Interviewer: How does a small helical binder grip a site made mostly of loops, where nonpolar side chains lie among charges and exposed backbone groups that give up water on binding? That is the problem posed by this 2Fe-2S ferredoxin from Candidatus Kryptonia.

The target sequence is: MPVIDFAPLGVKIECEEGKTIFEVAKSNSIPIAESCNGDKICGHCRVQIIEGAENLSEPDFDEMKLMKEKNFSQDERLACAVKVYGDVRIKTSYW

The starting minibinder, 82 residues long, is: GELRRELIAFSREIFRRFPELRREMSEEQVERFANRYASSSQARSVQLHLEFHQRRYQAARSPEEAREAARKFIEFQRIQLQ

A model of the two together, with the target as the first chain:
């Protein structure tokens, strides 16, 4: 099972393949910024991928559009869109 | 509501103790955040953030740890207010 490492928090969560980072964070009471409840609108649920980007889904059209509109860095993903298929380490500036 | 008051109160406590953090987020912005989110569909999520950051702030073993916890709460609010 994939493991999401919320690195600054020292918390590792196992999840089923194909879950979004947002789903896993929410179901485990890990605070993540959002103003649209994961509907891929606000761009506030951005996370930085420290390791394991190759284990994540490729951005689809909706994610790419929002990342461009909100000026995401190359190592950032939209947590409510990106799906996890292997181990990954992530952070935000407020953890 | 109660969540709105708690959000504002924690930020004011932060600014009382660490006044330099007002440079990162003004009191006007603190009020705007609370008004926008405390009675919104995000209220439960915002309450989770408040509890998370308050717990770290209250558990801090040094002024430096308390300041870092406070700064992280301010940072969360700034990001979500954008």
């Amino acid at each position: 099972m994939p493991v999401i490492d919320f690195a600054p928090l020292g918390v590792k969560i196992e999840c089923e393949e194909g879950k979004t980072i947002f789903e896993v964070a929410k179901s485990n009471s890990i605070p993540i910024a959002e103003s649209c409840n994961g509907d891929k609108i606000c761009g506030h649920c951005r996370v930085q991928i420290i390791e394991g980007a190759e284990n994540l889904s490729e951005p689809d059209f909706d994610e790419m559009k929002l990342m461009k509109e909100k000026n995401f860095s190359q190592d950032e993903r939209l947590a409510c869109a990106v799906k996890v298929y292997g181990d990954v380490r992530i952070k935000t500036s407020y953890w | 509501g109660e969540l709105r008051r708690e959000l504002i109160a924690f930020s004011r406590e932060i600014f009382r103790r660490f006044p330099e953090l007002r440079r990162e987020m003004s009191e006007e912005q603190v009020e705007r955040f609370a008004n926008r989110y405390a009675s919104s569909s995000q209220a439960r999520s915002v309450q989770l953030h408040l509890e998370f950051h308050q717990r770290r702030y209250q558990a801090a073993r040094s002024p430096e740890e308390a300041r870092e916890a406070a700064r992280k709460f301010i940072e969360f609010q700034r990001i979500q207010l954008q």

Designer: It needs to cover the nonpolar surface while supplying partners for the polar groups it buries, and this binder approaches mainly with helices 4 and 5. Every structure here is computed, and every effect reflects a prediction model's rating of the interface rather than a measurement. Each variant makes one substitution in the best design so far, the current lead, and is compared with it.

Interviewer: What does leucine in place of Phe76, in helix 5, do?

Designer: It is predicted to impair binding severely. Phe76 rests against the target's Ala33 and Tyr94, and with leucine the model cannot place the binder reliably. Leucine is hydrophobic too, so the broad, flat ring may be what matters. Phenylalanine stays.

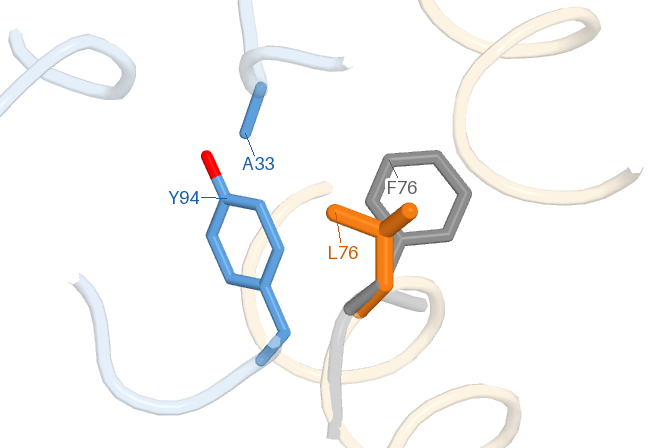
Leucine (orange) in place of Phe76 (gray), laid onto the earlier pose, with target Ala33 and Tyr94 in blue. Dashes in these pictures mark polar contacts in a single prediction; a bond that most other predictions lack is treated as absent in the text.

Interviewer: And isoleucine in place of Lys72, on the same helix?

Designer: Predicted affinity is far lower, so lysine remains. It lies along the target's Tyr94 and Trp95 and hydrogen bonds to the Trp95 backbone. The variant has no dependable docked position, but I infer that short, branched isoleucine misses both the reach and the polar tip.

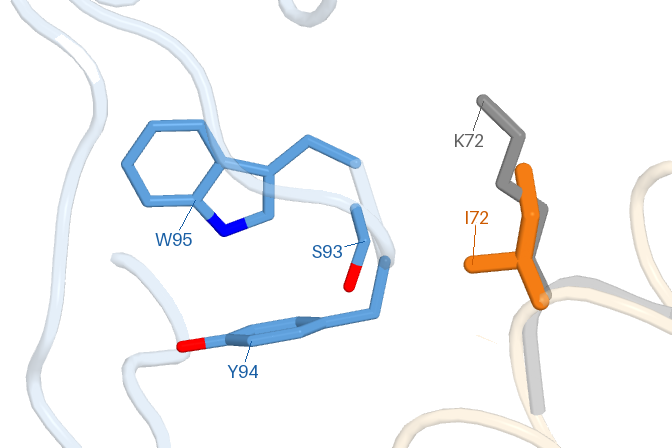
Isoleucine in place of Lys72, with target Ser93, Tyr94 and Trp95.

Interviewer: What about phenylalanine in place of Lys72?

Designer: That is predicted to be harmful, and is dropped. The ring meets the target's Ser93 and Tyr94, and binder Phe52 gains contact with target Trp95. The added nonpolar contact apparently cannot replace lysine's hydrogen bond to the backbone.

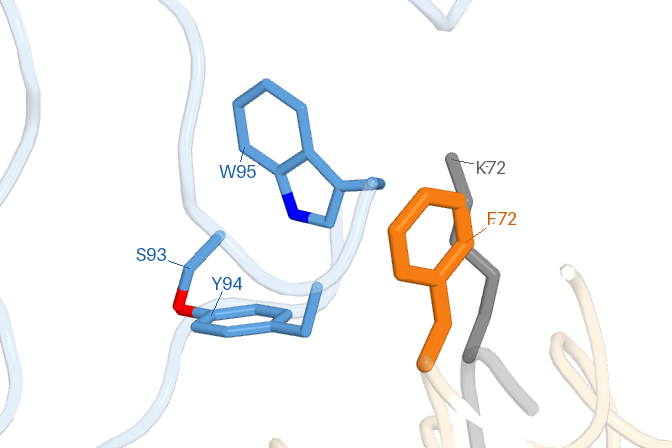
Phenylalanine in place of Lys72, beside target Ser93, Tyr94 and Trp95.

Interviewer: In helix 4, how does valine in place of Ser45 fare?

Designer: It lowers predicted affinity. Serine hydrogen bonds to target Lys26, while valine, lacking a hydroxyl, leans on target Glu34. Binder His53 gains a bond to the target's Tyr94 backbone, but binder Tyr37 and Gln42 lose packing against target Ser35 and Glu34, respectively. The missing hydroxyl may be only part of the cost. Serine is kept.

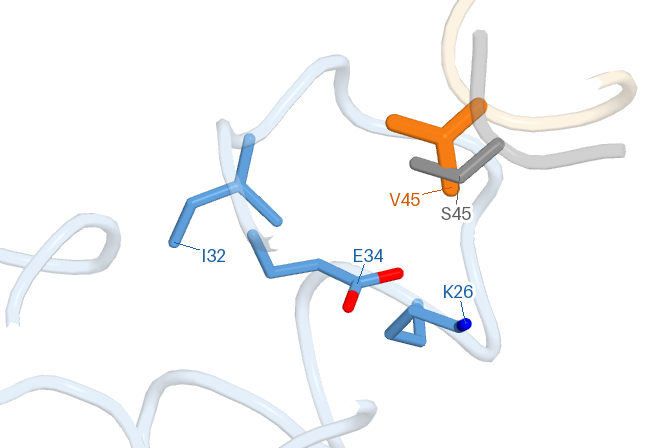
Valine in place of Ser45, with target Lys26, Ile32 and Glu34.

Interviewer: A turn further along, what about aspartate in place of His49?

Designer: This is predicted to improve binding, and the variant becomes the current lead. Histidine contacts the target's Pro31, Ile32 and Tyr94 and bonds to the Ile32 backbone, whereas aspartate touches only Pro31. However, binder Arg56 gains a hydrogen bond to the target's Tyr94 backbone, and binder Phe76 and Ile79 reach target Pro31 and Ala33, respectively, although binder Gln42 loses packing against target Glu34. A smaller side chain may let its neighbours settle closer.

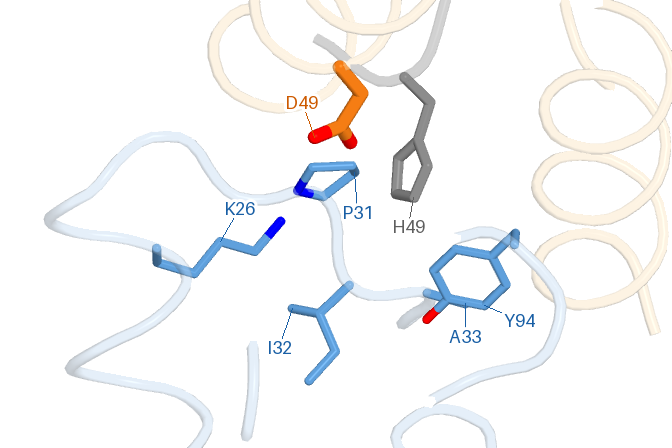
Aspartate in place of His49, among target Lys26, Pro31, Ile32, Ala33 and Tyr94.

Interviewer: With Asp49 present, what comes of leucine in place of Phe76?

Designer: Predicted affinity again falls sharply, so the ring stays. It now spans the target's Pro31, Ala33 and Tyr94, and without it the binder's placement is uncertain. Leucine probably cannot cover that patch.

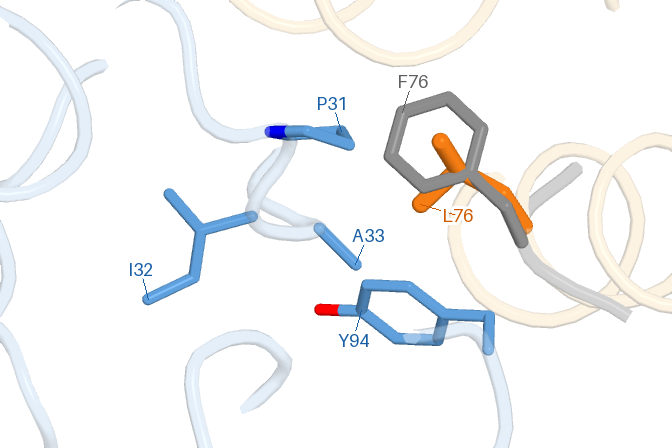
Leucine in place of Phe76, laid onto the earlier pose, with target Pro31, Ile32, Ala33 and Tyr94.

Interviewer: What happens with glutamate in place of Gln42, in helix 4?

Designer: It is predicted to impair binding and is set aside. Glutamine hydrogen bonds to the side chain and backbone of target Glu34 and touches target Ser35. Glutamate has nearly the same shape, but loses the amide donor and brings a negative charge close to Glu34, which likely repels it.

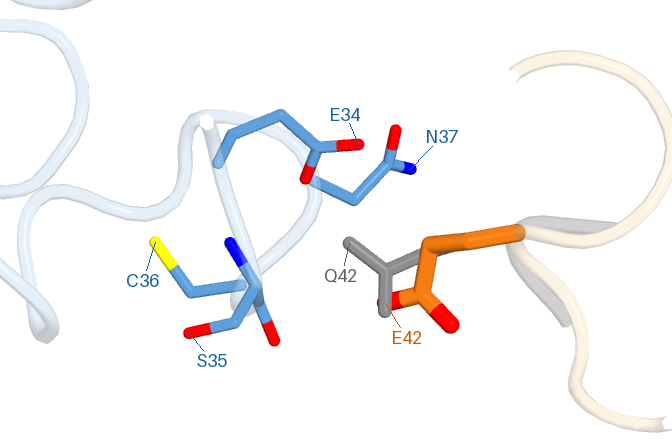
Glutamate in place of Gln42, near target Glu34, Ser35, Cys36 and Asn37.

Interviewer: And tyrosine in place of Gln42?

Designer: Predicted affinity is essentially unchanged. Tyrosine lies across the target's Glu34, Ser35 and Asn37 and bonds to the backbone of Ser35 and Cys36. These contacts seem to offset the lost bonds to Glu34 without adding anything overall, and the current lead keeps glutamine.

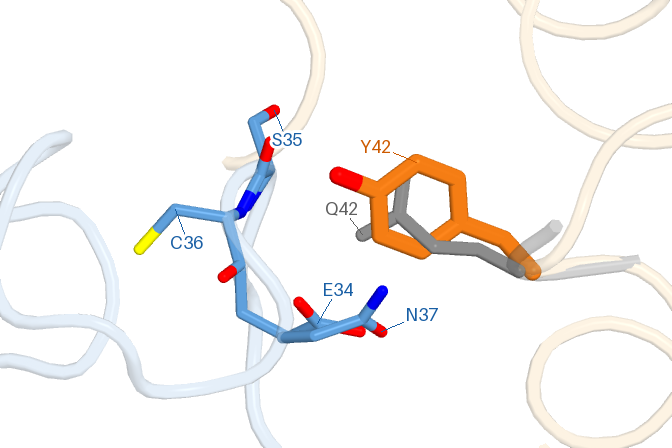
Tyrosine in place of Gln42, near target Glu34, Ser35, Cys36 and Asn37.

Interviewer: How about lysine in place of Arg71, in helix 5?

Designer: The substitution is predicted to be harmful, so arginine stays. Arg71 only grazes target Ser93, lysine makes no lasting contact, and binder Lys72 actually gains a bond to the Ser93 backbone. The contacts do not explain this loss.

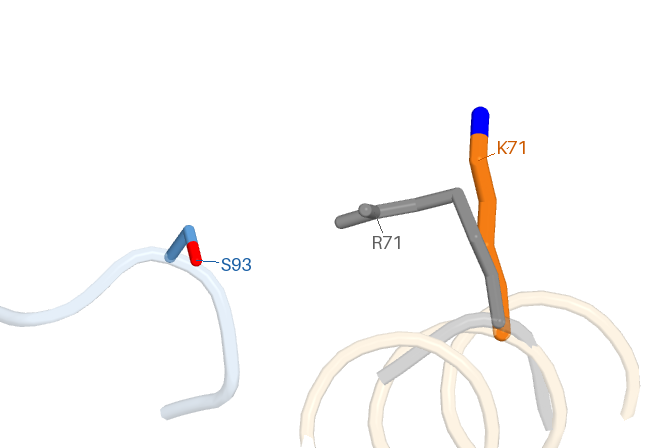
Lysine in place of Arg71, with target Ser93.

Interviewer: What does the same exchange do in helix 4, with lysine in place of Arg56?

Designer: Predicted affinity is much lower. Arginine hydrogen bonds to the backbone of the target's Tyr94 and Trp95, while lysine merely brushes target Leu9. Both are positive, which suggests that arginine's length and broad array of donors count here. It is retained.

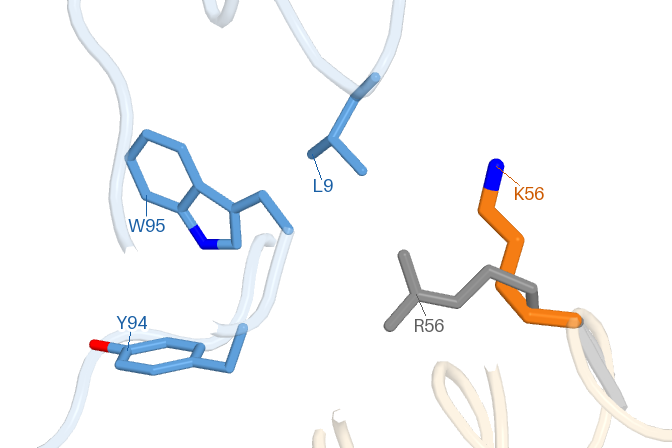
Lysine in place of Arg56, with target Leu9, Tyr94 and Trp95.

Interviewer: Over in helix 3, what about methionine in place of Tyr37?

Designer: That is predicted to impair binding. Tyrosine sits against target Ser35, whereas methionine finds no consistent partner. Binder Ile79 gains packing and a backbone hydrogen bond with target His44, but binder Glu75 and Gln80 lose packing against target Tyr94 and Glu34, respectively. The rigid ring may steady the wider interface, and it stays.

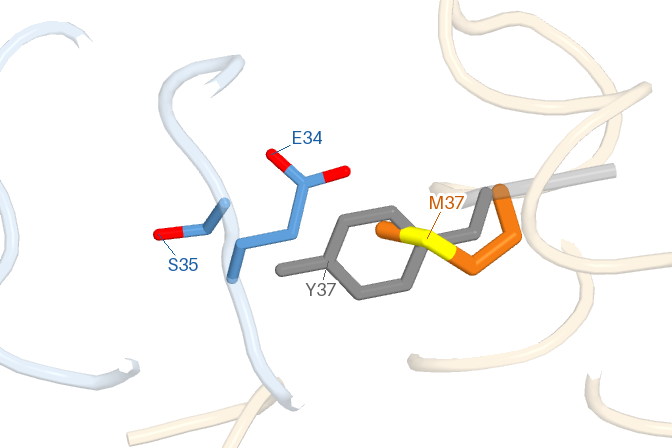
Methionine in place of Tyr37, beside target Glu34 and Ser35.

Interviewer: What is the effect of valine in place of Asp49?

Designer: It is predicted to be very harmful, although either residue contacts target Pro31. In the binder, Ser45 loses its bond to target Lys26, Tyr37 leaves target Ser35, and Phe52 leaves target Pro31. New contacts with the target's Trp95, Tyr94 and His44 do not compensate. Small size alone therefore seems insufficient: aspartate's charge may suit the nearby target Lys26, or branched valine may sit poorly in the helix. Aspartate is carried forward.

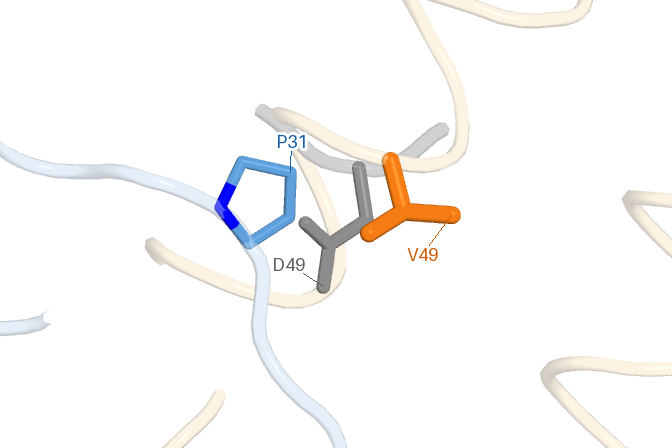
Valine in place of Asp49, with the old binder laid onto the new pose beside target Pro31.

Interviewer: On the current lead, how does phenylalanine in place of Lys72 fare?

Designer: Predicted affinity is lower here as well. The ring contacts the target's Ser93, Tyr94 and Trp95, but lysine's hydrogen bond disappears, as do those from binder Arg56 to the same stretch of backbone. The target's tail appears to need donors as well as cover, so lysine remains.

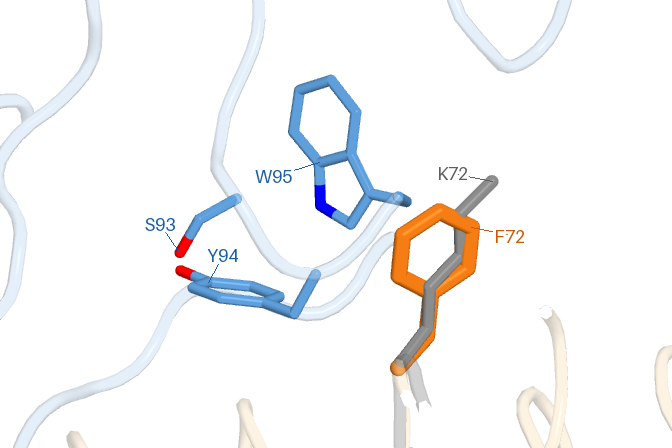
Phenylalanine in place of Lys72, with target Ser93, Tyr94 and Trp95.

Interviewer: And aspartate in place of Gln80, late in helix 5?

Designer: It is predicted to impair binding greatly and is rejected. Both residues touch the target's Ala33 and Glu34, bond to the Glu34 backbone, and bond through their own backbone to target His44. The contacts thus offer no explanation, though an added negative charge beside Glu34 is a plausible cause.

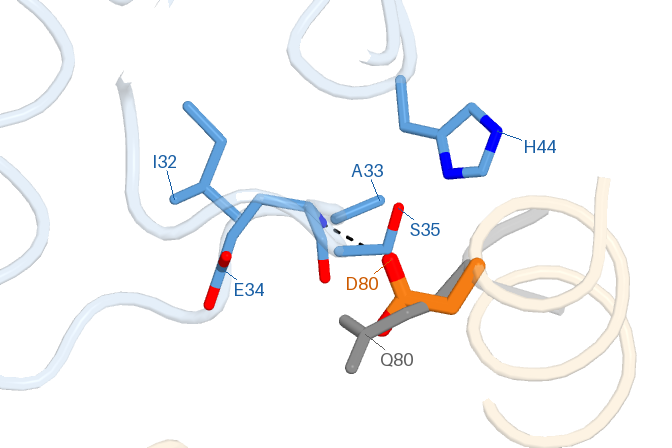
Aspartate in place of Gln80, among target Ile32, Ala33, Glu34, Ser35 and His44.

Interviewer: What about tyrosine in place of His53, in helix 4?

Designer: Predicted affinity is higher, making this variant the current lead. Histidine only skims the target's Pro31 and Tyr94. Tyrosine settles against Pro31 and hydrogen bonds to the Tyr94 backbone, while binder Arg56 loses its bonds to the target's Tyr94 and Trp95. The longer aromatic side chain may take over part of arginine's role while adding nonpolar contact.

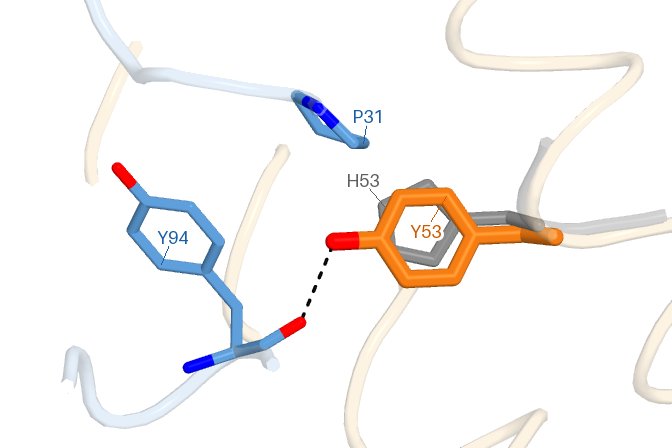
Tyrosine in place of His53, with target Pro31 and Tyr94.

Interviewer: With Tyr53 present, what does leucine in place of Phe76 do?

Designer: Once more it is predicted to be severely harmful. Phenylalanine here contacts the target's Pro31, Ile32, Ala33 and Tyr94, and leucine leaves the model without a trustworthy arrangement. The same result in different backgrounds suggests that the ring is an anchor, and it is kept.

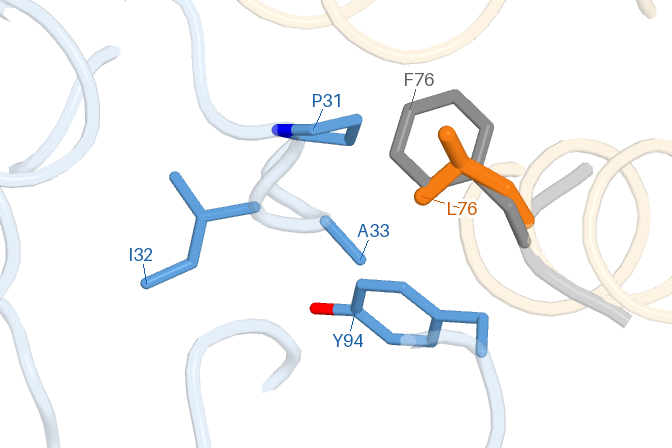
Leucine in place of Phe76, laid onto the earlier pose, among target Pro31, Ile32, Ala33 and Tyr94.

Interviewer: How does glutamine in place of Glu6, in helix 1, fare?

Designer: It is predicted to be harmless, with no clear gain. Neither residue keeps contact with the target, which probably explains why removing the charge matters so little. Glutamate stays.

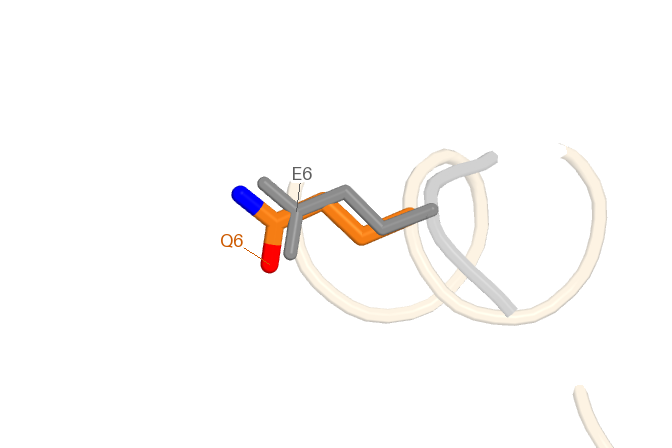
Glutamine in place of Glu6, with no target residue close enough to be drawn.

Interviewer: Which design is best overall?

Designer: The one with aspartate in place of His49 and tyrosine in place of His53. Its predicted affinity is far higher than the starting design's, and its interface is modelled with confidence.

Its sequence is: GELRRELIAFSREIFRRFPELRREMSEEQVERFANRYASSSQARSVQLDLEFYQRRYQAARSPEEAREAARKFIEFQRIQLQ

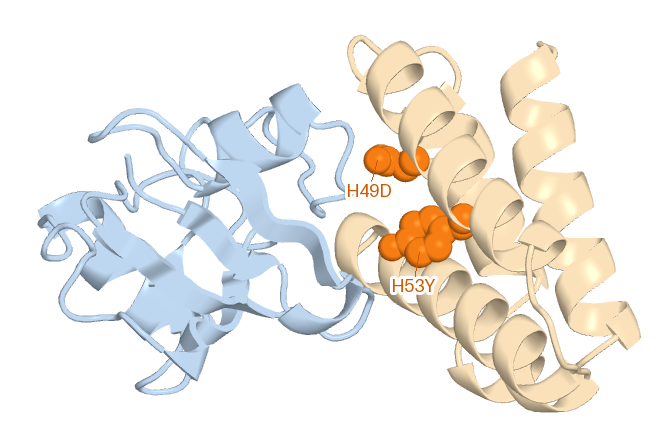
The whole final complex, with the target pale blue, the binder pale orange, and binder Asp49 and Tyr53 as orange spheres.

Interviewer: So what does this target want from a binder?

Designer: The predictions favor aromatic cover over the target's Pro31, Ile32, Ala33 and Tyr94. Binder Phe76 is central, and Tyr53 combines packing with a hydrogen bond to the target backbone. Binder Phe52 and Ile79 extend that cover, though neither is varied here.

Around this patch, they favor polar groups with suitable reach: binder Lys72 for the target's Trp95 backbone, Ser45 for target Lys26, and neutral Gln42 and Gln80 beside target Glu34, with tyrosine about as good at 42. On the binder they also prefer small, charged aspartate at 49, tyrosine at 37, and arginine over lysine at 56 and 71. The preference at 71 is unexplained, and that at 56 is shown only before Tyr53 arrives.

They argue against leucine at binder position 76, nonpolar replacements at 45, 49 or 72, and acidic side chains facing target Glu34. Overall, they favor covering the nonpolar patch while keeping hydrogen bond partners for the loop backbone around it.